The target was the plasmid stabilization system protein, with this sequence: MAYKFTFTRRFQKHFKTLTAHEKNQLMKKLELLSQNPTHPSLRTKHIQGTDRLYECSVNMDIRIIWYYEGNTMIILVDVGHHDILKQF

The starting nanobody, numbered sequentially along its chain, was: EVKLVESGGGLVQPGGSLRLSCAASGGTFSLDNMGWYRQTPGKQRDLVADINMFGRTYYGDSVKGRFTISRDNTKNTVYLQMNSLKPEDTAVYYCARDRGVIWGGGLSEPRYWGQGTQVTVSS

In silico complex, binder last:
């Protein structure tokens, strides 16, 4: 059963700054995330020091920050270069 | 504000073709699911086709093989190519937009609608 997504304004703002190539990579990872958040290629990790935040990888540089909302939804909090982890 | 503007409707003979366009503004188009619905007087709006943020498409049984939905994220536009038109395709066609619906198979609860464009298929 696939998860539904909700995107925060923060995610949408940073999504718009991605290149076309990065957006294509992100879309592939988002589809996979919706189907299987623990898929090995996502490299999903709980973010240390947070209650519910996870990260997964788009590529070597770009990360998605997200959390589960109930059993059926994922809230997409942020996307960008791995430096965004410093904010958490 | 989200706004949807349909165009491309008109009168066409059976067997003909039309291409509908829906220009979207506001929000982040490439993250939204888009669709086309149609309505005849006295009936509810029926799903014709949708396309999710990943490009996966779904078609109602009566249009499958004849209609094609597509999107252009650089122009914030969704299209409906309608081929082999039949009189029963006569309706007002509405563009619809929803957020956060993930897999193929239907917009579940479209949040935004255009004003509609009339398609009439008759001899």
């Amino acid at each position: 059963m696939a998860y539904k997504f909700t995107f925060t304004r923060r995610f949408q703002k940073h999504f718009k700054t991605l290149t076309a190539h990065e957006k294509n990579q992100l879309m592939k990872k988002l589809e996979l995330l919706s189907q299987n958040p623990t898929h090995p290629s996502l490299r999903t990790k709980h973010i240390q020091g947070t209650d519910r935040l996870y990260e997964c990888s788009v590529n070597m540089d770009i990360r998605i920050i997200w959390y589960y909302e109930g059993n059926t939804m994922i809230i997409l909090v942020d996307v960008g270069h791995h430096d965004i982890l410093k904010q958490f | 504000e989200v706004k949807l503007v349909e165009s491309g409707g008109g009168l066409v003979q059976p067997g003909g073709s039309l291409r509908l366009s829906c220009a979207a503004s506001g929000g982040t188009f490439s993250l939204d699911n888009m669709g086309w619905y149609r309505q005849t007087p006295g009936k509810q709006r029926d799903l014709v086709a949708d396309i999710n943020m990943f490009g996966r498409t779904y078609y109602g049984d009566s249009v499958k093989g004849r209609f094609t939905i597509s999107r252009d994220n650089t122009k914030n536009t969704v299209y409906l190519q309608m081929n082999s038109l039949k009189p029963e395709d006569t309706a007002v066609y509405y563009c619809a937009r929803d957020r956060g619906v993930i897999w193929g198979g239907g917009l579940s609860e479209p949040r935004y609608w255009g004003q509609g464009t009339q398609v009439t298929v008759s001899s």

All structures and binding changes described here were predicted by computation, and none was observed experimentally.

The first design combined M53L and I102Y. Binder Met53 lay against target Phe7 and Met27, while Ile102 in CDR3 had no lasting contact. The pair was predicted to be tolerated, without gain, and was not kept. Leu53 touched the same partners and Tyr102 found none, suggesting that either aliphatic side chain could serve at 53.

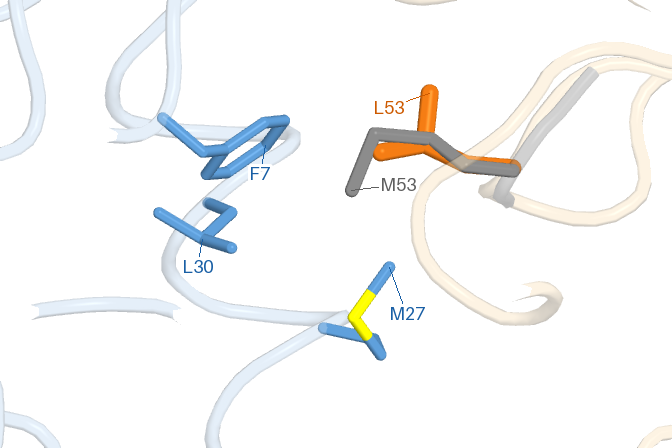
M53L, with the old side chain gray, the new one orange, and target Phe7, Met27 and Leu30 blue. Each close-up shows one of several predicted models, with close polar atoms joined by dashes; the text counts only contacts that most of the models share.

Next came S30M and R99E. Ser30 in CDR1 only grazed target Phe15 and Met27, and Arg99 in CDR3 hydrogen-bonded to target Gln12. Predicted binding was improved, and this became the parent sequence. Met30 rested on the target's helical residues Phe15, Lys23 and Met27, while Glu99 made no steady contact. The added nonpolar packing probably outweighed the lost hydrogen bond, though neither edit was tested alone.

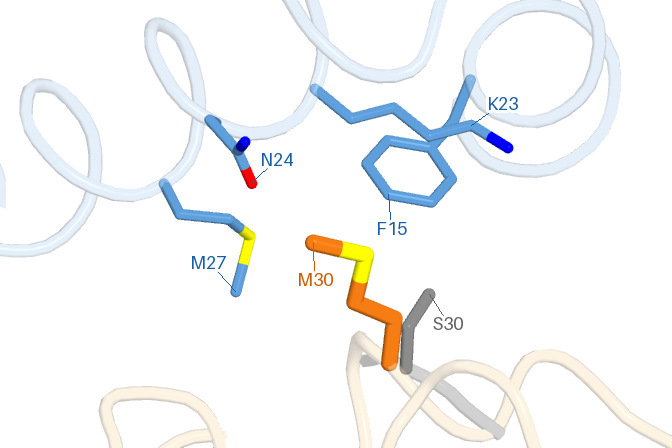
S30M beside target Phe15, Lys23 and Met27.

F54D, R56N and G105D followed. In CDR2, Phe54 covered target Met27, Leu30 and Glu31, and Arg56 formed a salt bridge with that glutamate; binder Gly105 had no partner. The combination was predicted to be severely damaging, and no reliable complex emerged. Replacing an aromatic ring with a carboxylate near Glu31, while removing the positive charge, plausibly traded packing for repulsion.

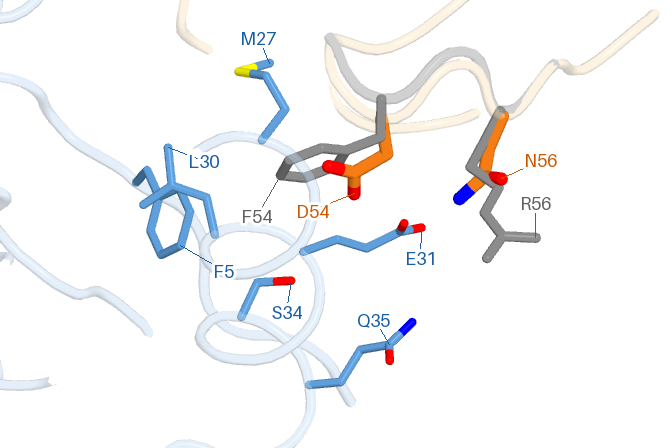
F54D and R56N overlaid on the parent pose, near target Met27, Leu30 and Glu31.

The single edit L31I altered a CDR1 leucine nestled among target Phe7, Phe11, Phe15 and Met27. This design was predicted to bind more weakly. Ile31 kept Phe7 and Phe15 but exchanged the other two for target Gln12, so branching nearer the backbone may have fitted less well in this setting.

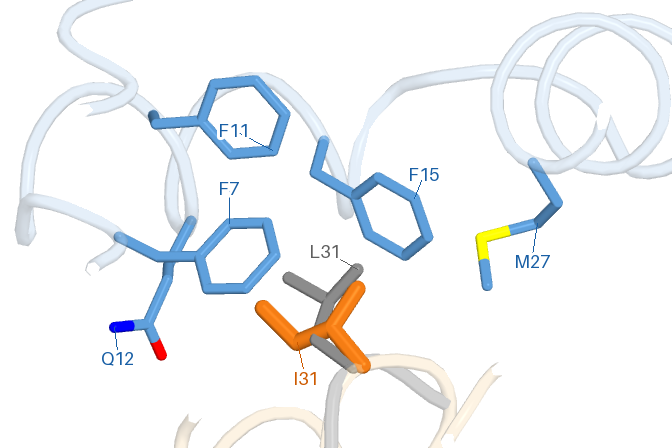
L31I among target Phe7, Phe11, Gln12 and Phe15.

D98N neutralized a CDR3 aspartate that had no regular contact with the target. The edit was predicted to be advantageous and joined the parent sequence. Asn98 had no partner either, so the contacts did not explain the gain.

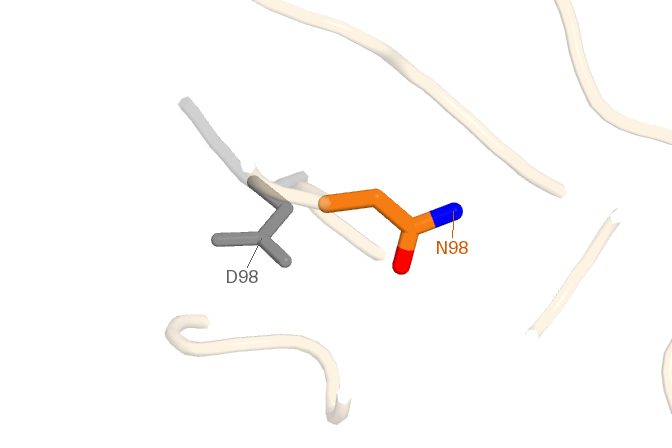
D98N, with no target residue near enough to draw.

L31I was then paired with M53L. Binder Leu31 touched target Phe7, Phe11 and Phe15, and Met53 touched target Phe7 and Met27. Predicted binding was reduced. Leu53 preserved its contacts, whereas Ile31 lost Phe11 and picked up target Gln12 and Met27. The earlier designs made position 31 the likelier cause.

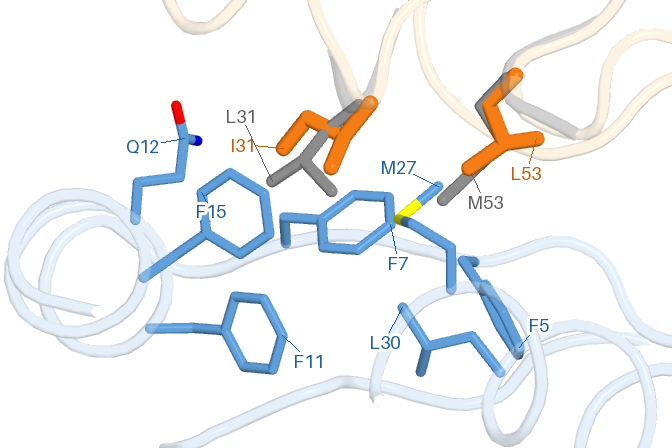
L31I and M53L with target Phe7, Phe11, Phe15 and Met27.

G27Q and R56Y replaced a glycine that brushed target Lys16 and the arginine paired with target Glu31. Together they were predicted to be damaging. Gln27 leaned on Lys16, Tyr56 hydrogen-bonded to Glu31, and binder Trp103 gained a hydrogen bond to target Ser34. However, binder Thr28 lost its hydrogen bond to target Gln12 and its packing on Phe15, and Leu31 left target Phe11. The gains apparently could not repay these losses and the missing salt bridge.

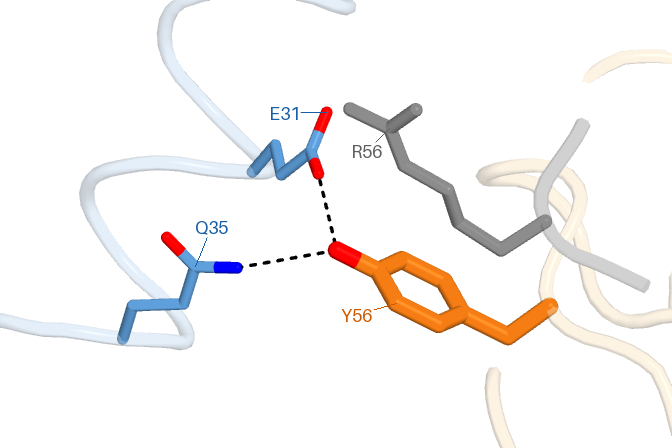
R56Y near target Glu31 and Gln35.

In CDR3, G100K and V101M changed a glycine that skimmed target Phe5 and a valine that packed against it. The resulting nanobody was predicted to bind more weakly. Lys100 scarcely reached target Thr6, and Met101 made only glancing contact with Phe5. Longer side chains perhaps sat poorly against this target strand.

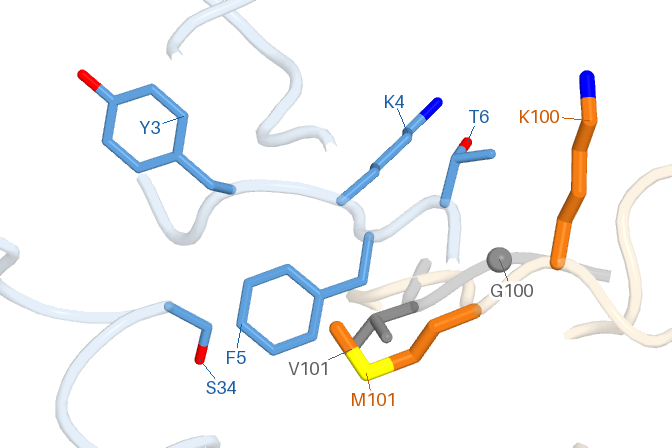
G100K and V101M by target Phe5 and Thr6, with the old binder overlaid on the new pose.

Another design carried F54I, R56Y and V101M. On the target, Phe54 had contacted Met27, Leu30 and Glu31, Arg56 had paired with Glu31, and Val101 had met Phe5. Predicted binding was greatly reduced, and the binder could not be placed with confidence. Keeping position 54 hydrophobic was not enough here, although any of the edits could have been responsible.

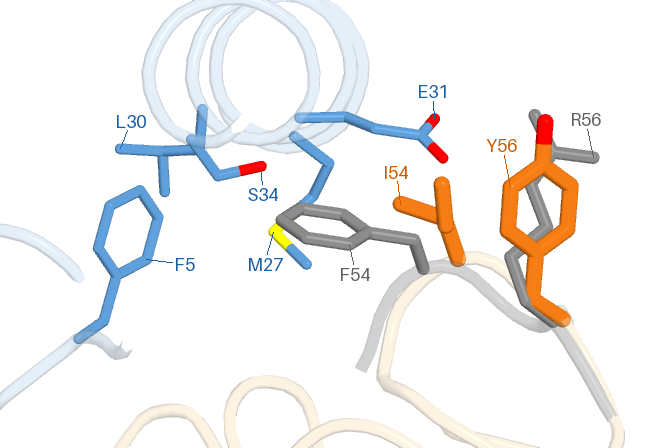
F54I and R56Y overlaid on the parent pose, by target Met27, Leu30 and Glu31.

L31I was tried alone again, now with Asn98 present and the leucine touching target Phe7, Phe11 and Phe15. It was predicted to be strongly damaging. Ile31 retained all three rings and added target Met27, but binder Thr28 lost its hydrogen bond to target Gln12 and its contact with Phe15. The cost may have lain in a shifted CDR1, though the contacts hardly explained its size.

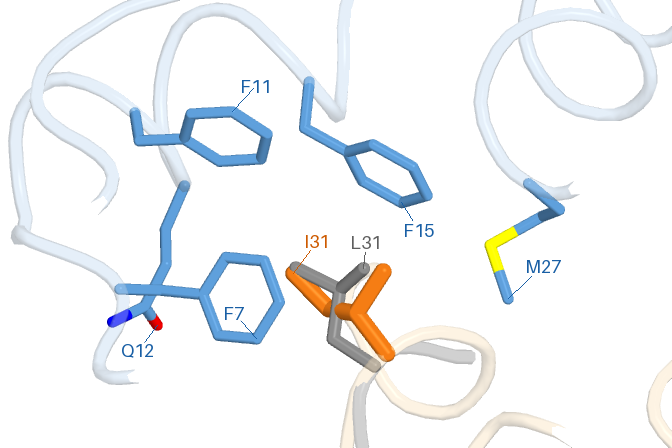
L31I facing target Phe7, Phe11, Phe15 and Met27.

M30S and E99R restored two starting residues. Met30 had spanned target Phe15, Lys23 and Met27, while Glu99 had no partner. The reversion reduced predicted binding. Ser30 held only Phe15 and Arg99 did not recover its hydrogen bond, consistent with methionine's reach being useful.

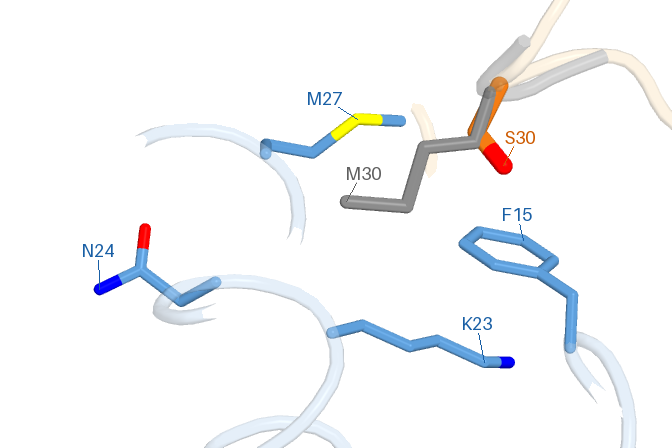
M30S beside target Phe15, Lys23 and Met27.

M53D put an acid in place of the methionine lying on target Phe7 and Met27. This design was predicted to bind far more weakly and gave no dependable pose. Since leucine had preserved those contacts, the likely problem was burying a short, charged side chain against a nonpolar surface.

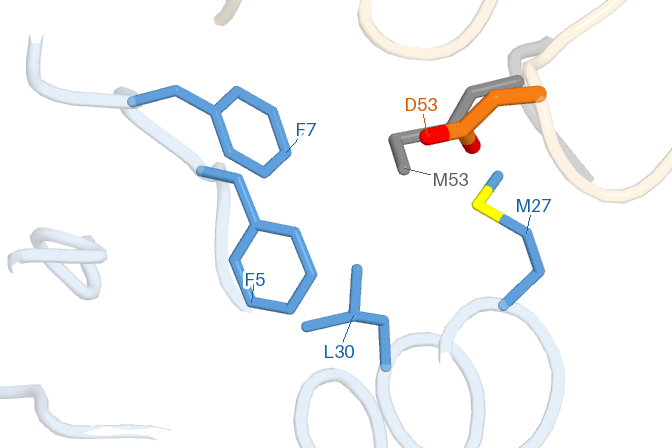
M53D overlaid on the parent pose, near target Phe7, Met27 and Leu30.

L31I, N33I and I102S came together next. Leu31 sat against target Phe7, Phe11 and Phe15, while binder Asn33 and Ile102 had no stable contacts. The design was predicted to bind more tightly and became the parent sequence. Ile31 touched those three rings plus target Met27, and Ile33 remained unengaged. Ser102 packed against target Phe5 and made two hydrogen bonds to its backbone, one from its own backbone, while binder Gly100 formed a backbone-to-backbone bond with target Phe7.

Elsewhere, Met53 gained target Leu30 and Trp103 gained target Lys4, although Phe54 left target Met27 and Thr28 lost its bond to target Gln12 and its packing on Phe15. A small serine may have let CDR3 pair with the target strand, offsetting an isoleucine that had been unfavorable alone, but no variant isolated I102S or N33I.

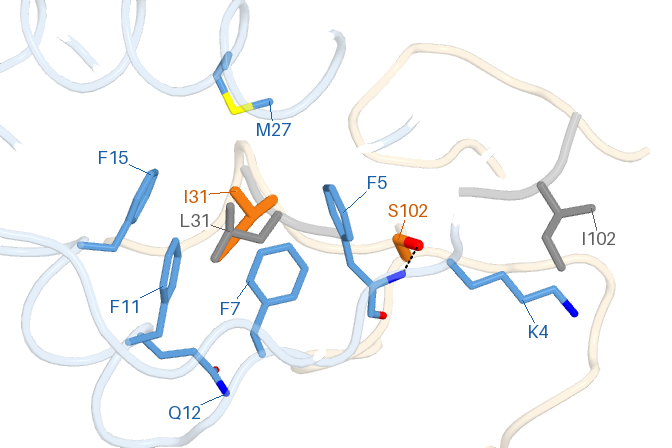
L31I and I102S with target Phe5, Phe7, Phe11 and Phe15.

I31V removed one carbon from the side chain contacting target Phe7, Phe11, Phe15 and Met27. Predicted binding was sharply reduced, with no convincing bound arrangement. Valine was probably too short to fill this aromatic pocket.

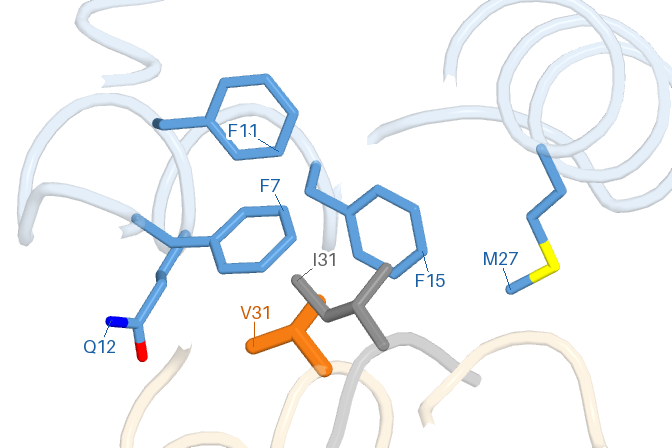
I31V among target Phe7, Phe11, Phe15 and Met27.

I31E, G100T and S102I changed that same pocket residue, the glycine bonded to target Phe7 and the serine bonded to target Phe5. The set was predicted to be highly damaging, leaving no trustworthy contacts to inspect. A carboxylate among phenylalanines would be costly, and branched side chains might also have crowded the strand pairing.

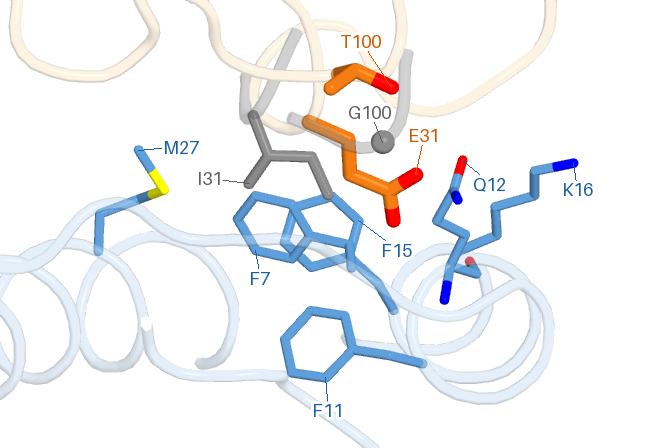
I31E and G100T overlaid on the parent pose, by target Phe7, Phe11 and Phe15.

M30S, I31D and S102I replaced the methionine on target Phe15, Lys23 and Met27, the isoleucine in the aromatic pocket, and the serine at target Phe5. This nanobody was predicted to bind much more weakly, and its placement was uncertain. Lost packing, a buried charge and disturbed backbone bonds could each have contributed.

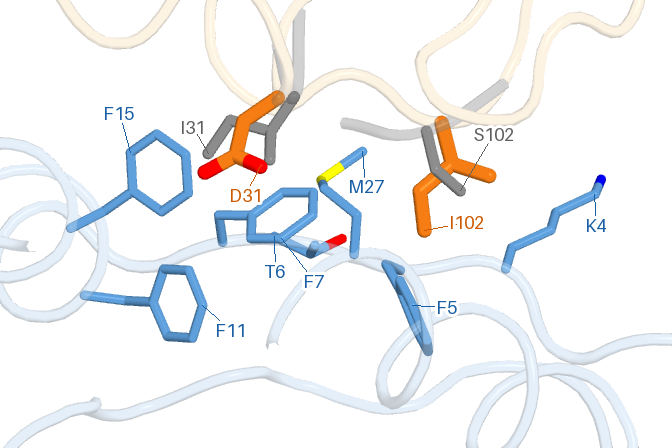
S102I and I31D overlaid on the parent pose, by target Phe5, Phe7 and Phe15.

M30Q, M53P and S102L altered those same residues at 30 and 102, along with the methionine on target Phe7, Met27 and Leu30. Predicted binding was markedly reduced, and no well-defined complex was found. Glutamine brought polarity to a greasy patch, proline may have distorted CDR2, and leucine may have obstructed the strand, but their effects could not be separated.

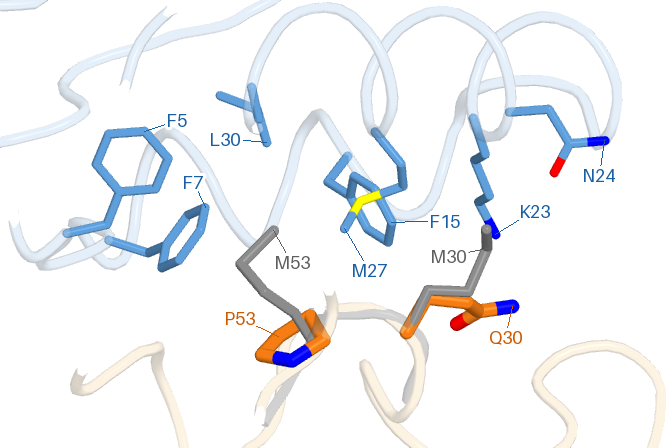
M30Q and M53P near target Phe7, Phe15, Met27 and Leu30.

The best design overall carried S30M, L31I, N33I, D98N, R99E and I102S. It had a confidently modelled interface and was predicted to bind far more tightly than the starting nanobody. Its sequence was: EVKLVESGGGLVQPGGSLRLSCAASGGTFMIDIMGWYRQTPGKQRDLVADINMFGRTYYGDSVKGRFTISRDNTKNTVYLQMNSLKPEDTAVYYCARNEGVSWGGGLSEPRYWGQGTQVTVSS

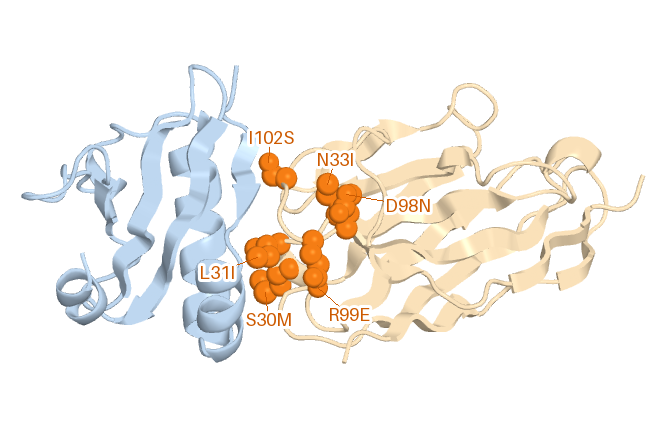
The final complex, with the target pale blue, the binder pale orange and the changed side chains as orange spheres.

The predictions favored a binder that covered the target's hydrophobic face and paired with its adjoining strand. In CDR1, that meant a long nonpolar residue at 30, reaching target Phe15, Lys23 and Met27, and a large aliphatic one at 31, among target Phe7, Phe11 and Phe15. Leucine won the direct comparisons there, and isoleucine advanced only alongside N33I and I102S. In CDR2, they favored methionine or leucine at 53 and retaining Phe54 against target Leu30 and Glu31. Arg56 was also retained, though its salt bridge was not among the final contacts.

In CDR3, the preferred design had small residues, Gly100 and Ser102, bonding to the backbone of target Phe7 and Phe5, with Trp103 against target Lys4 and Met73. Asparagine was favored over aspartate at 98. The predictions argued against valine at 31 and aspartate at 53 and, less directly because the edits came in groups, against acids at 31 or 54 and bulky side chains where CDR3 met the strand.